# Mutational analysis of a nanobody against a DUF2442 protein

The starting design was a nanobody that sat with all three CDR loops against its target, a bacterial DUF2442 domain-containing protein. All structures were modeled, so every effect on binding described here is a prediction, not a measurement.

Target: MYIVEPWIVTVVRPLMGRTLEVEFRDGTTGSIDLHELIYSSDAGVFEALRDDDEFARVYIEHGAVTWPCGVDLAPDGMWAEITGKDPFEV

Starting nanobody: QVQLQESGGGLVQAGGSLRLSCAASAALKLFRKYGWYRQAPGKERAAAAAASRSGGTVAADSVKGRFTISRDNAKNTVYLQMNSLKPEDTAVYYCAAVRLFQSEYDYWGQGTQVTVSS

This is the structural model for those sequences.
């Protein structure tokens, strides 16, 4: 079956250790570990997610994992990491 | 803020080889994909070669078989090996990267000039 934009996020749940549980439009599920990204010396915008309350307030906006502080994740990038199927273009 | 710095450009005769380097200020494992773009005089910037975090690589048809992208994680450096160079490869070459779980090439180097003489 062909699914248009299979990486649209349909469910997100924050877990311990700066980890998310996610489900995509195509039914794929997986865990996304953000700890290294958030706590790196070059975290940039992700520094805001070092706050426990901010991390916990994650939600879905327009098919993307989003936080109230304005940080979001690219659904296709998340889907690619979980499935190993990179929709890569040159 | 992540910074990318290219080096290794210069003048080379047709048929020659050159290796470009791109030093990153952050660990390469924090990028979803990275690549090399080039802009020839009077033309729009175009992709030359790219690699994903999973190890897949792609190259533009015009450089396929001649250019190879690679990396050294210990040095946080991405490389472009350019072989069998042609005058039409003359361009400013840019290193670019997409951070993990992001979608856009938000990190760009300043560019390095490659000139291939006949």
């Amino acid at each position: 079956m062909y699914i248009v934009e299979p990486w649209i996020v349909t469910v997100v749940r924050p877990l311990m250790g700066r980890t998310l549980e996610v489900e995509f439009r195509d039914g794929t599920t997986g865990s996304i570990d953000l700890h290294e990204l958030i706590y790196s010396s070059d975290a940039g915008v992700f520094e805001a997610l070092r706050d426990d309350d901010e991390f916990a307030r994650v939600y879905i906006e327009h098919g993307a994992v989003t936080w109230p502080c304005g940080v979001d994740l690219a659904p296709d990038g998340m889907w690619a990491e979980i499935t190993g199927k990179d929709p890569f273009e040159v | 803020q992540v910074q990318l710095q290219e080096s290794g450009g210069g003048l080379v005769q047709a048929g020659g080889s050159l290796r470009l380097s791109c030093a990153a200020s952050a660990a390469l494992k924090l990028f979803r994909k990275y690549g090399w773009y080039r802009q020839a005089p009077g033309k729009e910037r175009a992709a030359a070669a790219a690699a994903s975090r999973s190890g897949g690589t792609v190259a533009a048809d015009s450089v396929k078989g001649r250019f190879t992208i690679s990396r050294d994680n210990a040095k946080n450096t991405v490389y472009l090996q350019m072989n069998s160079l042609k005058p039409e490869d003359t361009a400013v070459y840019y290193c670019a990267a997409v951070r993990l779980f992001q979608s856009e090439y938000d990190y760009w180097g300043q560019g390095t000039q490659v000139t291939v003489s006949s």

Numbering runs sequentially along each chain, without an antibody scheme. CDR3 rested among hydrophobic target residues including Leu34, Leu37 and Met78, CDR2 met Glu81 and Phe88, and CDR1 reached Glu36. Each mutant was compared with its parent, the best design up to that point. Mutated residues are always the nanobody's, and their contact partners the target's.

## 1. Positions 26 and 101

Alanine 26 to isoleucine was paired with phenylalanine 101 to asparagine. Ala26 in CDR1 had touched Asp42. Phe101 in CDR3 had nestled among Ile32, Leu34, Leu73, Met78 and Glu81, its backbone hydrogen-bonded to that of Ala74. Predicted affinity decreased, and the mutant could not be placed reliably. A polar amide probably suited this oily pocket poorly, although Ile26 may have contributed.

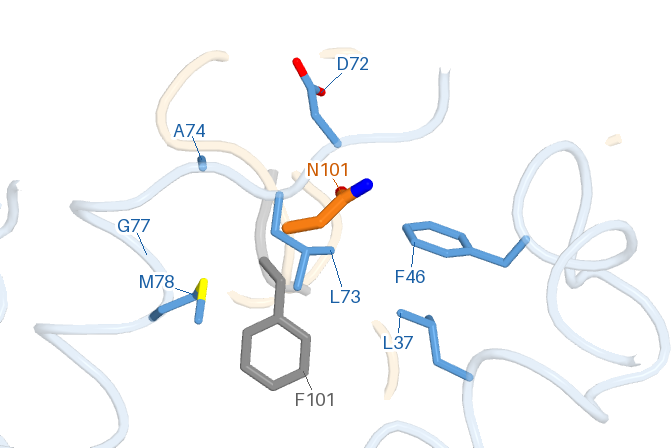
Phenylalanine 101 to asparagine, overlaid on the parent's pose near target Leu73 and Met78, with the old side chain gray, the new orange and target residues blue. Dashes in these pictures mark polar contacts in a single prediction; the description keeps to bonds found in a majority of the models.

## 2. Positions 30 and 32

In CDR1, leucine 30, which lay against Glu36 and Leu37, and arginine 32, which met Gly77, both became isoleucine. Predicted affinity decreased. No dependable binding mode emerged, leaving the cause unclear.

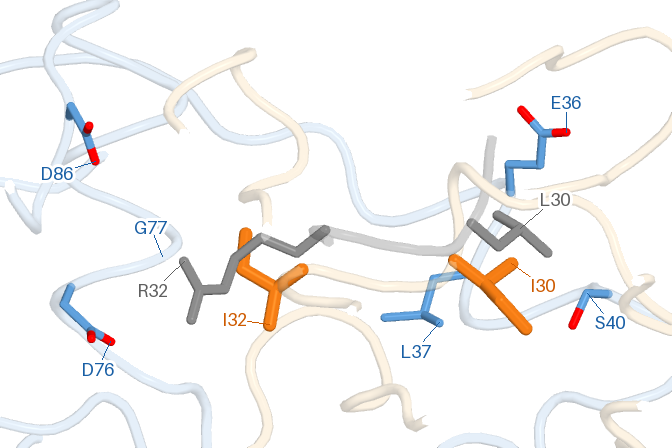
Leucine 30 and arginine 32 to isoleucine, with target Glu36, Leu37 and Gly77.

## 3. Positions 32, 58, 101 and 102

This mutant combined arginine 32 to leucine, valine 58 to alanine, phenylalanine 101 to tyrosine and glutamine 102 to leucine. The old residues had contacted, respectively, Gly77, Phe88 and Val90, the hydrophobic pocket, and the Asp72 backbone. Predicted affinity fell, and the pose was uncertain. Burying a tyrosine hydroxyl may have been costly, but no mutation was isolated.

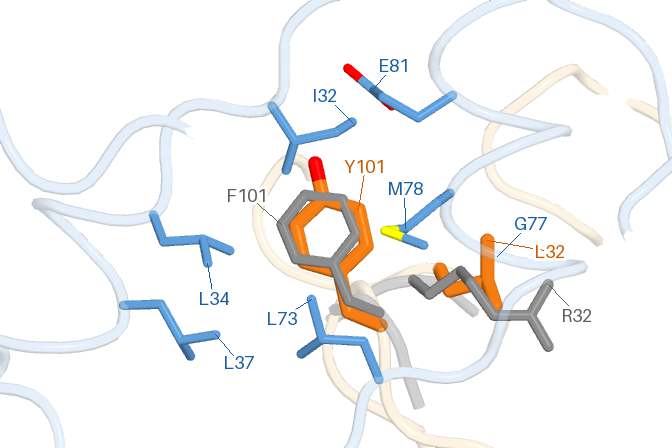
Phenylalanine 101 to tyrosine and arginine 32 to leucine, with target Leu34, Gly77 and Met78.

## 4. Positions 54, 58, 98 and 102

Serine 54 to glycine and valine 98 to arginine altered residues without steady contacts. Valine 58 to alanine and glutamine 102 to arginine altered those beside Phe88 and Asp72. A decrease in predicted affinity followed, with no trustworthy complex to explain it.

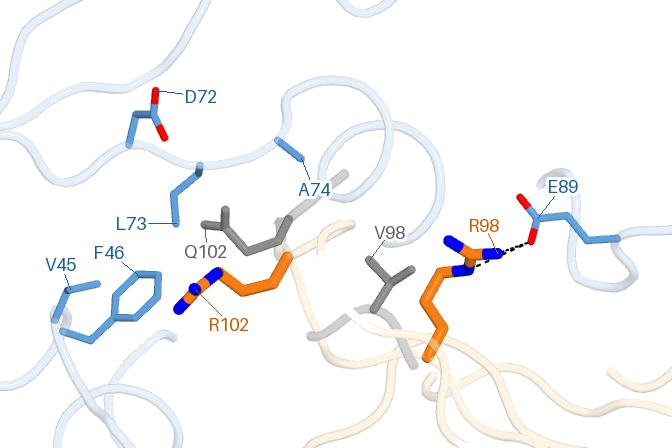
Glutamine 102 and valine 98 to arginine, with target Phe46 and Asp72.

## 5. Positions 53, 100, 101 and 105

The mutations were arginine 53 to threonine, leucine 100 to tyrosine, phenylalanine 101 to leucine and tyrosine 105 to phenylalanine. Arg53 had formed a salt bridge with Glu81, Leu100 had grazed Leu37 and Glu81, Phe101 had occupied the pocket, and Tyr105 had lacked a steady partner. Predicted affinity decreased. The placement was unresolved, but losing both a charge pair and an aromatic ring was a plausible cause.

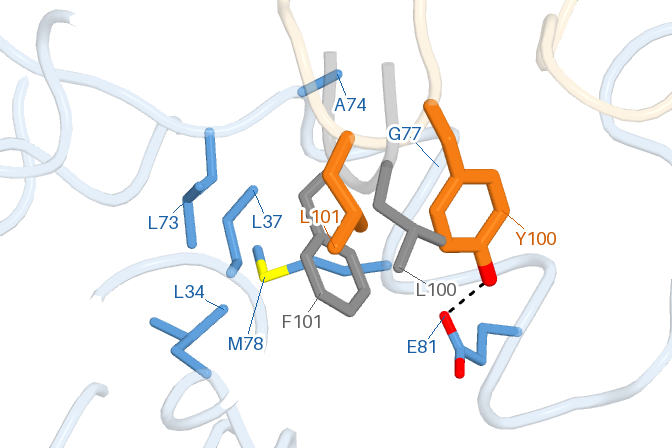
Phenylalanine 101 to leucine and leucine 100 to tyrosine, with target Leu37, Met78 and Glu81.

## 6. Position 54

Serine 54 to phenylalanine enlarged a CDR2 residue that had made no lasting contact. Predicted affinity increased greatly, and this mutant became the parent. The ring lay across Ala80, Gly84 and Asp86, where a helix gives way to a loop. Small alanine and glycine residues probably left a surface that a flat ring could cover. Meanwhile, the nanobody's Arg99 lost Ala43 and gained a salt bridge with Asp42.

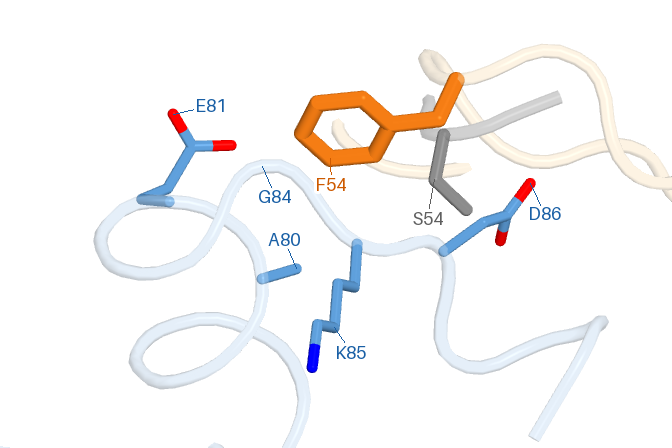
Serine 54 to phenylalanine near target Ala80, Gly84 and Asp86, with the old binder overlaid on the new pose.

## 7. Positions 102 and 103

Glutamine 102, by then against Phe46, and serine 103, which only brushed Ala74, both became methionine. Predicted affinity increased, and both were carried forward. Met102 touched Leu37 as well as Phe46, and Met103 stretched along Asp72, Leu73, Ala74 and Pro75. These flexible, nonpolar chains apparently buried enough surface between them to outweigh the loss of Arg99's salt bridge.

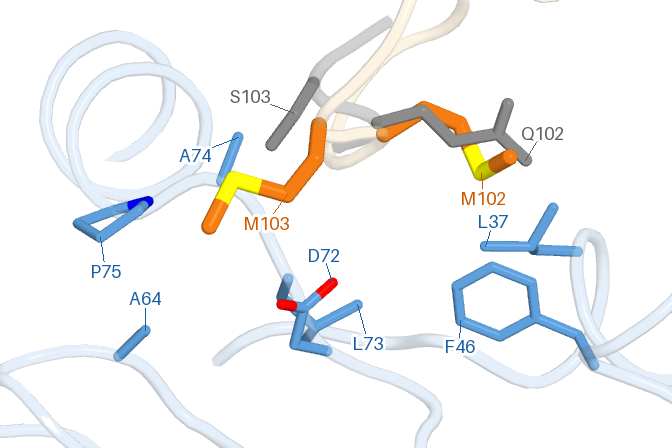
Glutamine 102 and serine 103 to methionine, with target Leu37, Phe46, Leu73 and Pro75.

## 8. Position 101

Phenylalanine 101 to leucine, made alone, replaced the ring touching Ile32, Leu34, Met78 and Glu81. Predicted affinity decreased. Leucine kept Met78 and the backbone bond to Ala74 but lost the rest, and the nanobody's Arg53 fitted less closely against Glu81. The pocket seemed to need the ring's reach as well as hydrophobicity.

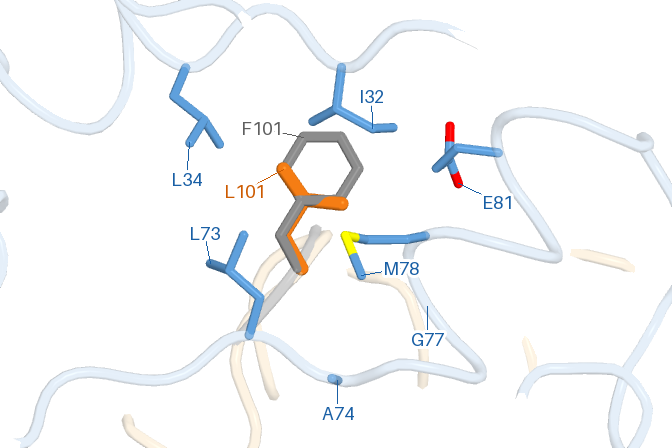
Phenylalanine 101 to leucine, with target Ile32, Leu34 and Met78.

## 9. Position 58

Valine 58 to lysine changed a CDR2 residue resting on Phe88. Predicted affinity was essentially unchanged, and the parent was retained. Lysine also met Phe88, its hydrocarbon stem presumably standing in for valine.

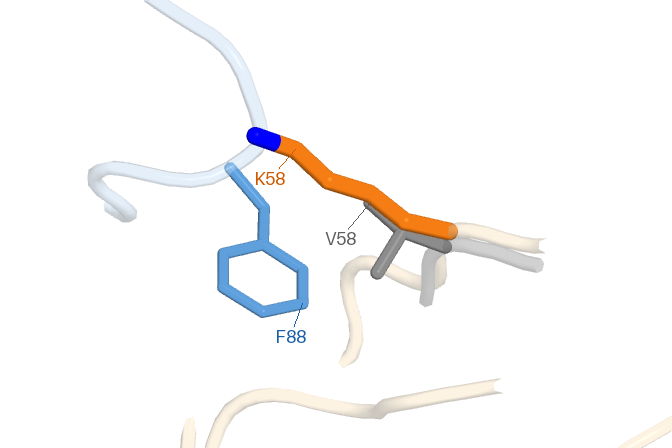
Valine 58 to lysine, with target Phe88.

## 10. Positions 33 and 58

Lysine 33 to arginine accompanied valine 58 to lysine; both old residues had contacted Phe88. Predicted affinity stayed about level, so the parent stood. Both contacts survived, and Arg33 added a salt bridge with Asp76, perhaps too exposed to water to contribute much.

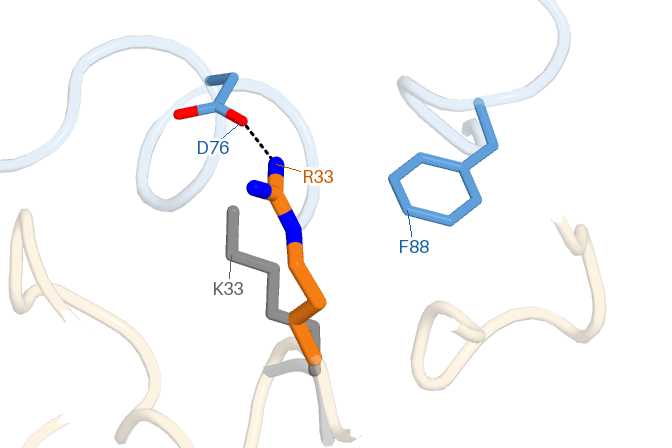
Lysine 33 to arginine, with target Asp76 and Phe88.

## 11. Positions 53, 55, 101 and 103

Arginine 53 to tryptophan, glycine 55 to lysine, phenylalanine 101 to tyrosine and methionine 103 to leucine were introduced together. The originals had, respectively, paired with Glu81, skimmed Asp86, filled the pocket and lined the Asp72–Pro75 stretch. Predicted affinity decreased sharply. With no credible pose and several anchors altered, the loss could not be assigned.

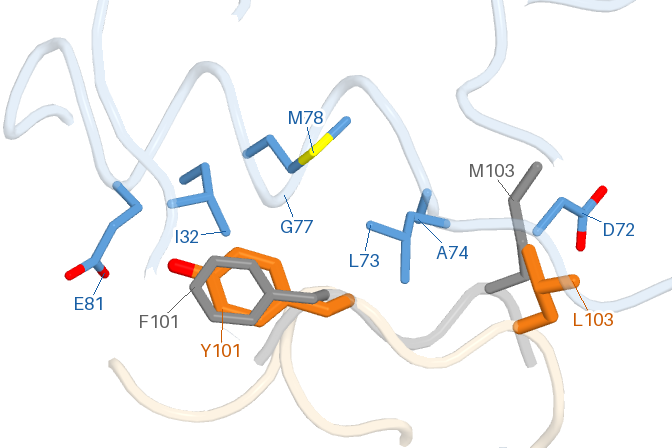
Phenylalanine 101 to tyrosine and methionine 103 to leucine, with target Ile32, Leu73 and Met78.

## 12. Positions 53, 54, 99 and 107

Arginines 53 and 99 became glutamate, alongside phenylalanine 54 to tyrosine and tyrosine 107 to phenylalanine. Arg53 had paired with Glu81, Phe54 had covered the Ala80 patch, and Arg99 and Tyr107 had hydrogen-bonded to Asp42. The decrease in predicted affinity was large. Glu53 faced the like charge of Glu81, and Glu99 and Phe107 lost hold of Asp42. These changes probably dominated, since Tyr54 kept the ring's contacts and bonded to the Ala80 backbone.

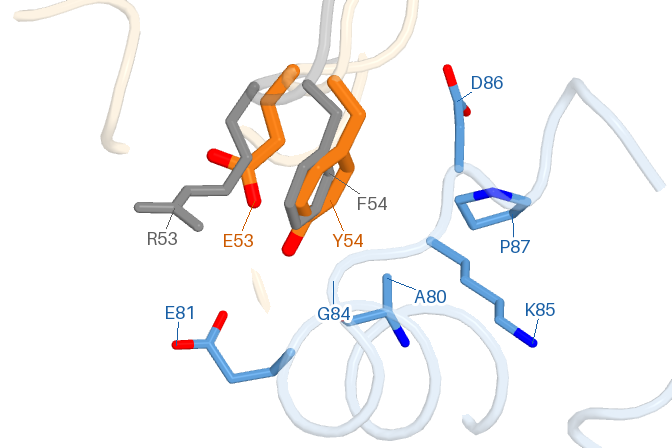
Phenylalanine 54 to tyrosine and arginine 53 to glutamate, with target Ala80 and Glu81.

## 13. Positions 53, 54, 56 and 103

This mutant carried arginine 53 to methionine, phenylalanine 54 to threonine, glycine 56 to valine and methionine 103 to arginine. The replaced residues had engaged Glu81, the Ala80 patch, Asp86 (through the Gly56 backbone) and Asp72–Pro75. Predicted affinity dropped steeply, and no convincing complex formed. Much of CDR2's grip had probably been removed at once.

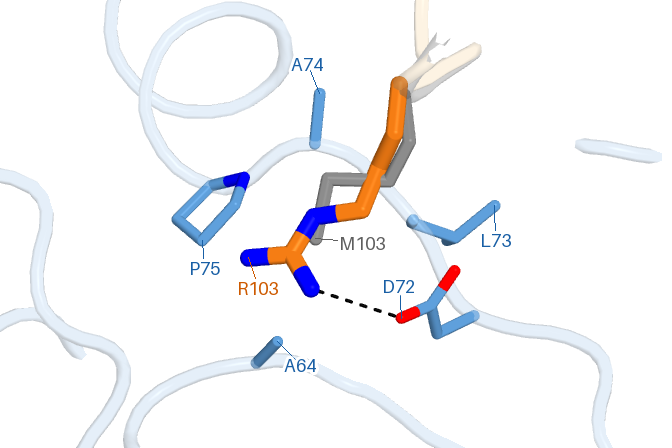
Methionine 103 to arginine, with target Asp72, Leu73 and Pro75.

## 14. Positions 33, 34, 51 and 58

Lysine 33 to arginine and valine 58 to lysine, both beside Phe88, were joined by tyrosine 34 to valine and alanine 51 to glycine. Tyr34 had no steady partner, and Ala51 only grazed Phe88. Predicted affinity increased, and all four passed into the new parent. Arg33 again bridged to Asp76, and the nanobody's Phe101 gained Gly77. Because Arg33 and Lys58 had been neutral together, Val34, Gly51 or both probably mattered. Neither gained a contact, so the effect may have been indirect, through loop positioning.

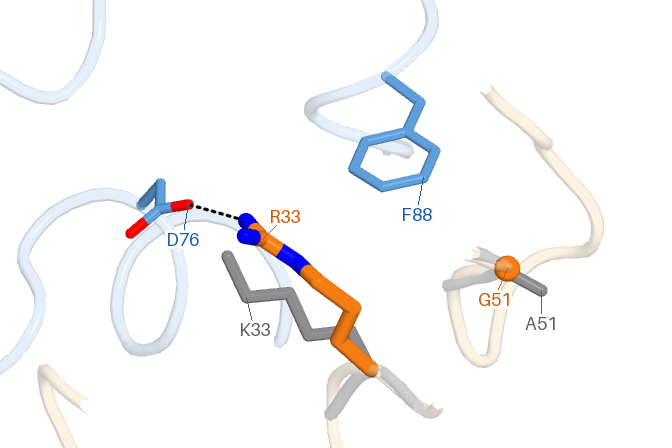
Lysine 33 to arginine and alanine 51 to glycine, with target Asp76 and Phe88.

## 15. Position 54

Phenylalanine 54 to asparagine replaced the ring over Ala80, Gly84 and Asp86. Predicted affinity decreased. Asparagine reached only Asp86, while the nanobody's Met102 lost Leu37 and Met103 lost Pro75, suggesting that the ring had also helped seat CDR3.

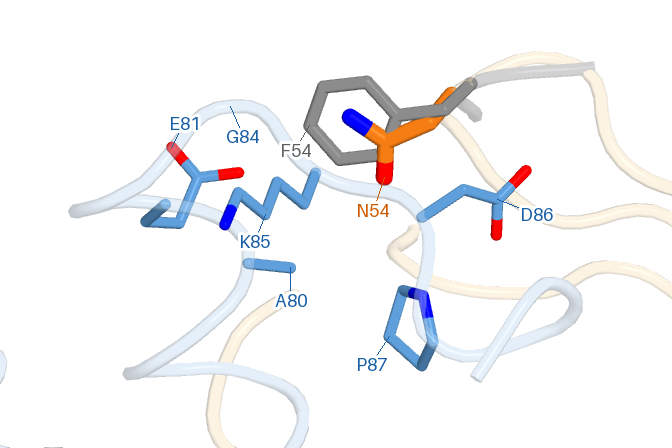
Phenylalanine 54 to asparagine, with target Ala80, Gly84 and Asp86.

## 16. Positions 32 and 100

Arginine 32 to leucine was combined with leucine 100 to arginine. In this parent, Arg32 formed a salt bridge with Asp76 and Leu100 lay against Glu81. Predicted affinity decreased markedly. Leu32 made only glancing contacts and Met103 left Pro75, although Arg100 paired with Glu81. The new bridge, to a glutamate already served by Arg53, apparently did not compensate.

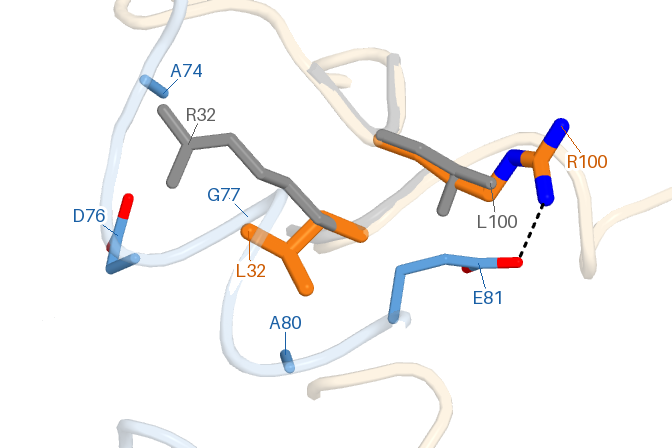
Leucine 100 to arginine and arginine 32 to leucine, with target Asp76 and Glu81.

## 17. Positions 33, 51, 55 and 100

The mutations were arginine 33 to methionine, glycine 51 to alanine, glycine 55 to valine and leucine 100 to valine. Arg33 had engaged Asp76 and Phe88, the glycines had skimmed Phe88 and Asp86, and Leu100 had met Glu81. A large decrease in predicted affinity resulted, with the pose in doubt. Replacing the glycines may have strained CDR2, but this was not tested separately.

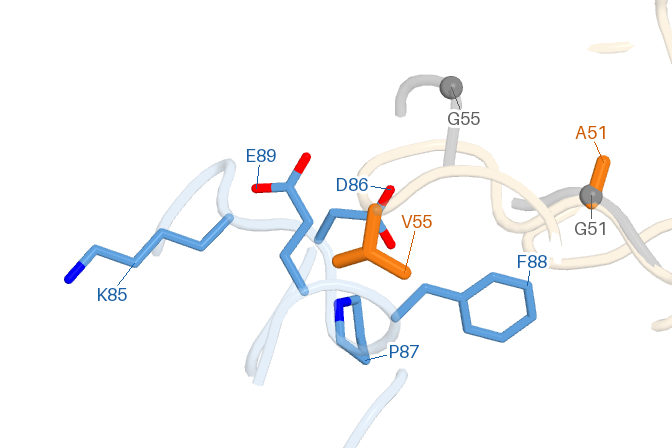
Glycine 55 to valine and glycine 51 to alanine, overlaid on the parent's pose near target Asp86 and Phe88.

## 18. Positions 54 and 103

Phenylalanine 54 to serine and methionine 103 to arginine changed the residues covering the Ala80 patch and Asp72–Pro75. Predicted affinity decreased. Ser54 touched only Asp86, and Arg103 gave up Pro75 while forming a salt bridge with Asp72. Given the earlier results at position 54, losing the ring could have sufficed.

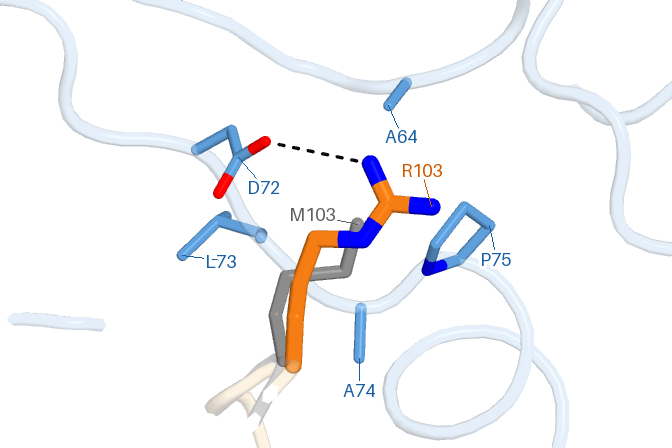
Methionine 103 to arginine, with target Asp72, Ala74 and Pro75.

## The resulting design and the target's preferences

Mutant 14 was the best overall, with a confidently modeled interface and far higher predicted affinity than the starting design. It had accumulated Arg33, Val34, Gly51, Phe54, Lys58, Met102 and Met103.

Final nanobody: QVQLQESGGGLVQAGGSLRLSCAASAALKLFRRVGWYRQAPGKERAAAAAGSRFGGTKAADSVKGRFTISRDNAKNTVYLQMNSLKPEDTAVYYCAAVRLFMMEYDYWGQGTQVTVSS

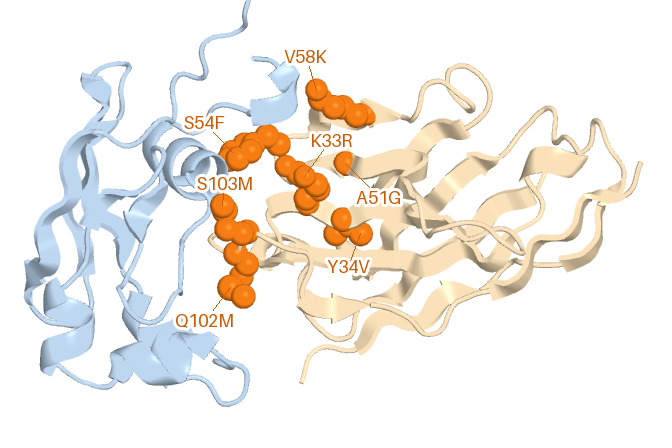
The final complex, with the target pale blue, the nanobody pale orange and side chains that differ from the start as orange spheres.

The predictions favored two aromatic anchors on the nanobody: Phe101 in the pocket formed by target Ile32, Leu34 and Met78, and Phe54 over target Ala80 and Gly84. Single mutations supported both. Long nonpolar side chains at 102 and 103 were favored as a pair, covering target Leu37, Phe46 and Leu73–Pro75. Around this core, the preferred design set Arg53 against target Glu81, Arg32 and Arg33 against Asp76, and the hydrogen-bond donors Arg99 and Tyr107 against Asp42. Position 58 accepted valine or lysine beside target Phe88, and the smaller Val34 and Gly51 appeared useful together.

The predictions argued against shrinking either aromatic anchor and, from combined mutations only, against acidic residues facing the target's carboxylates, removing Arg32 or Arg53, or enlarging the CDR2 glycines. Added salt bridges brought no clear gain in predicted affinity, whereas covering more nonpolar surface did.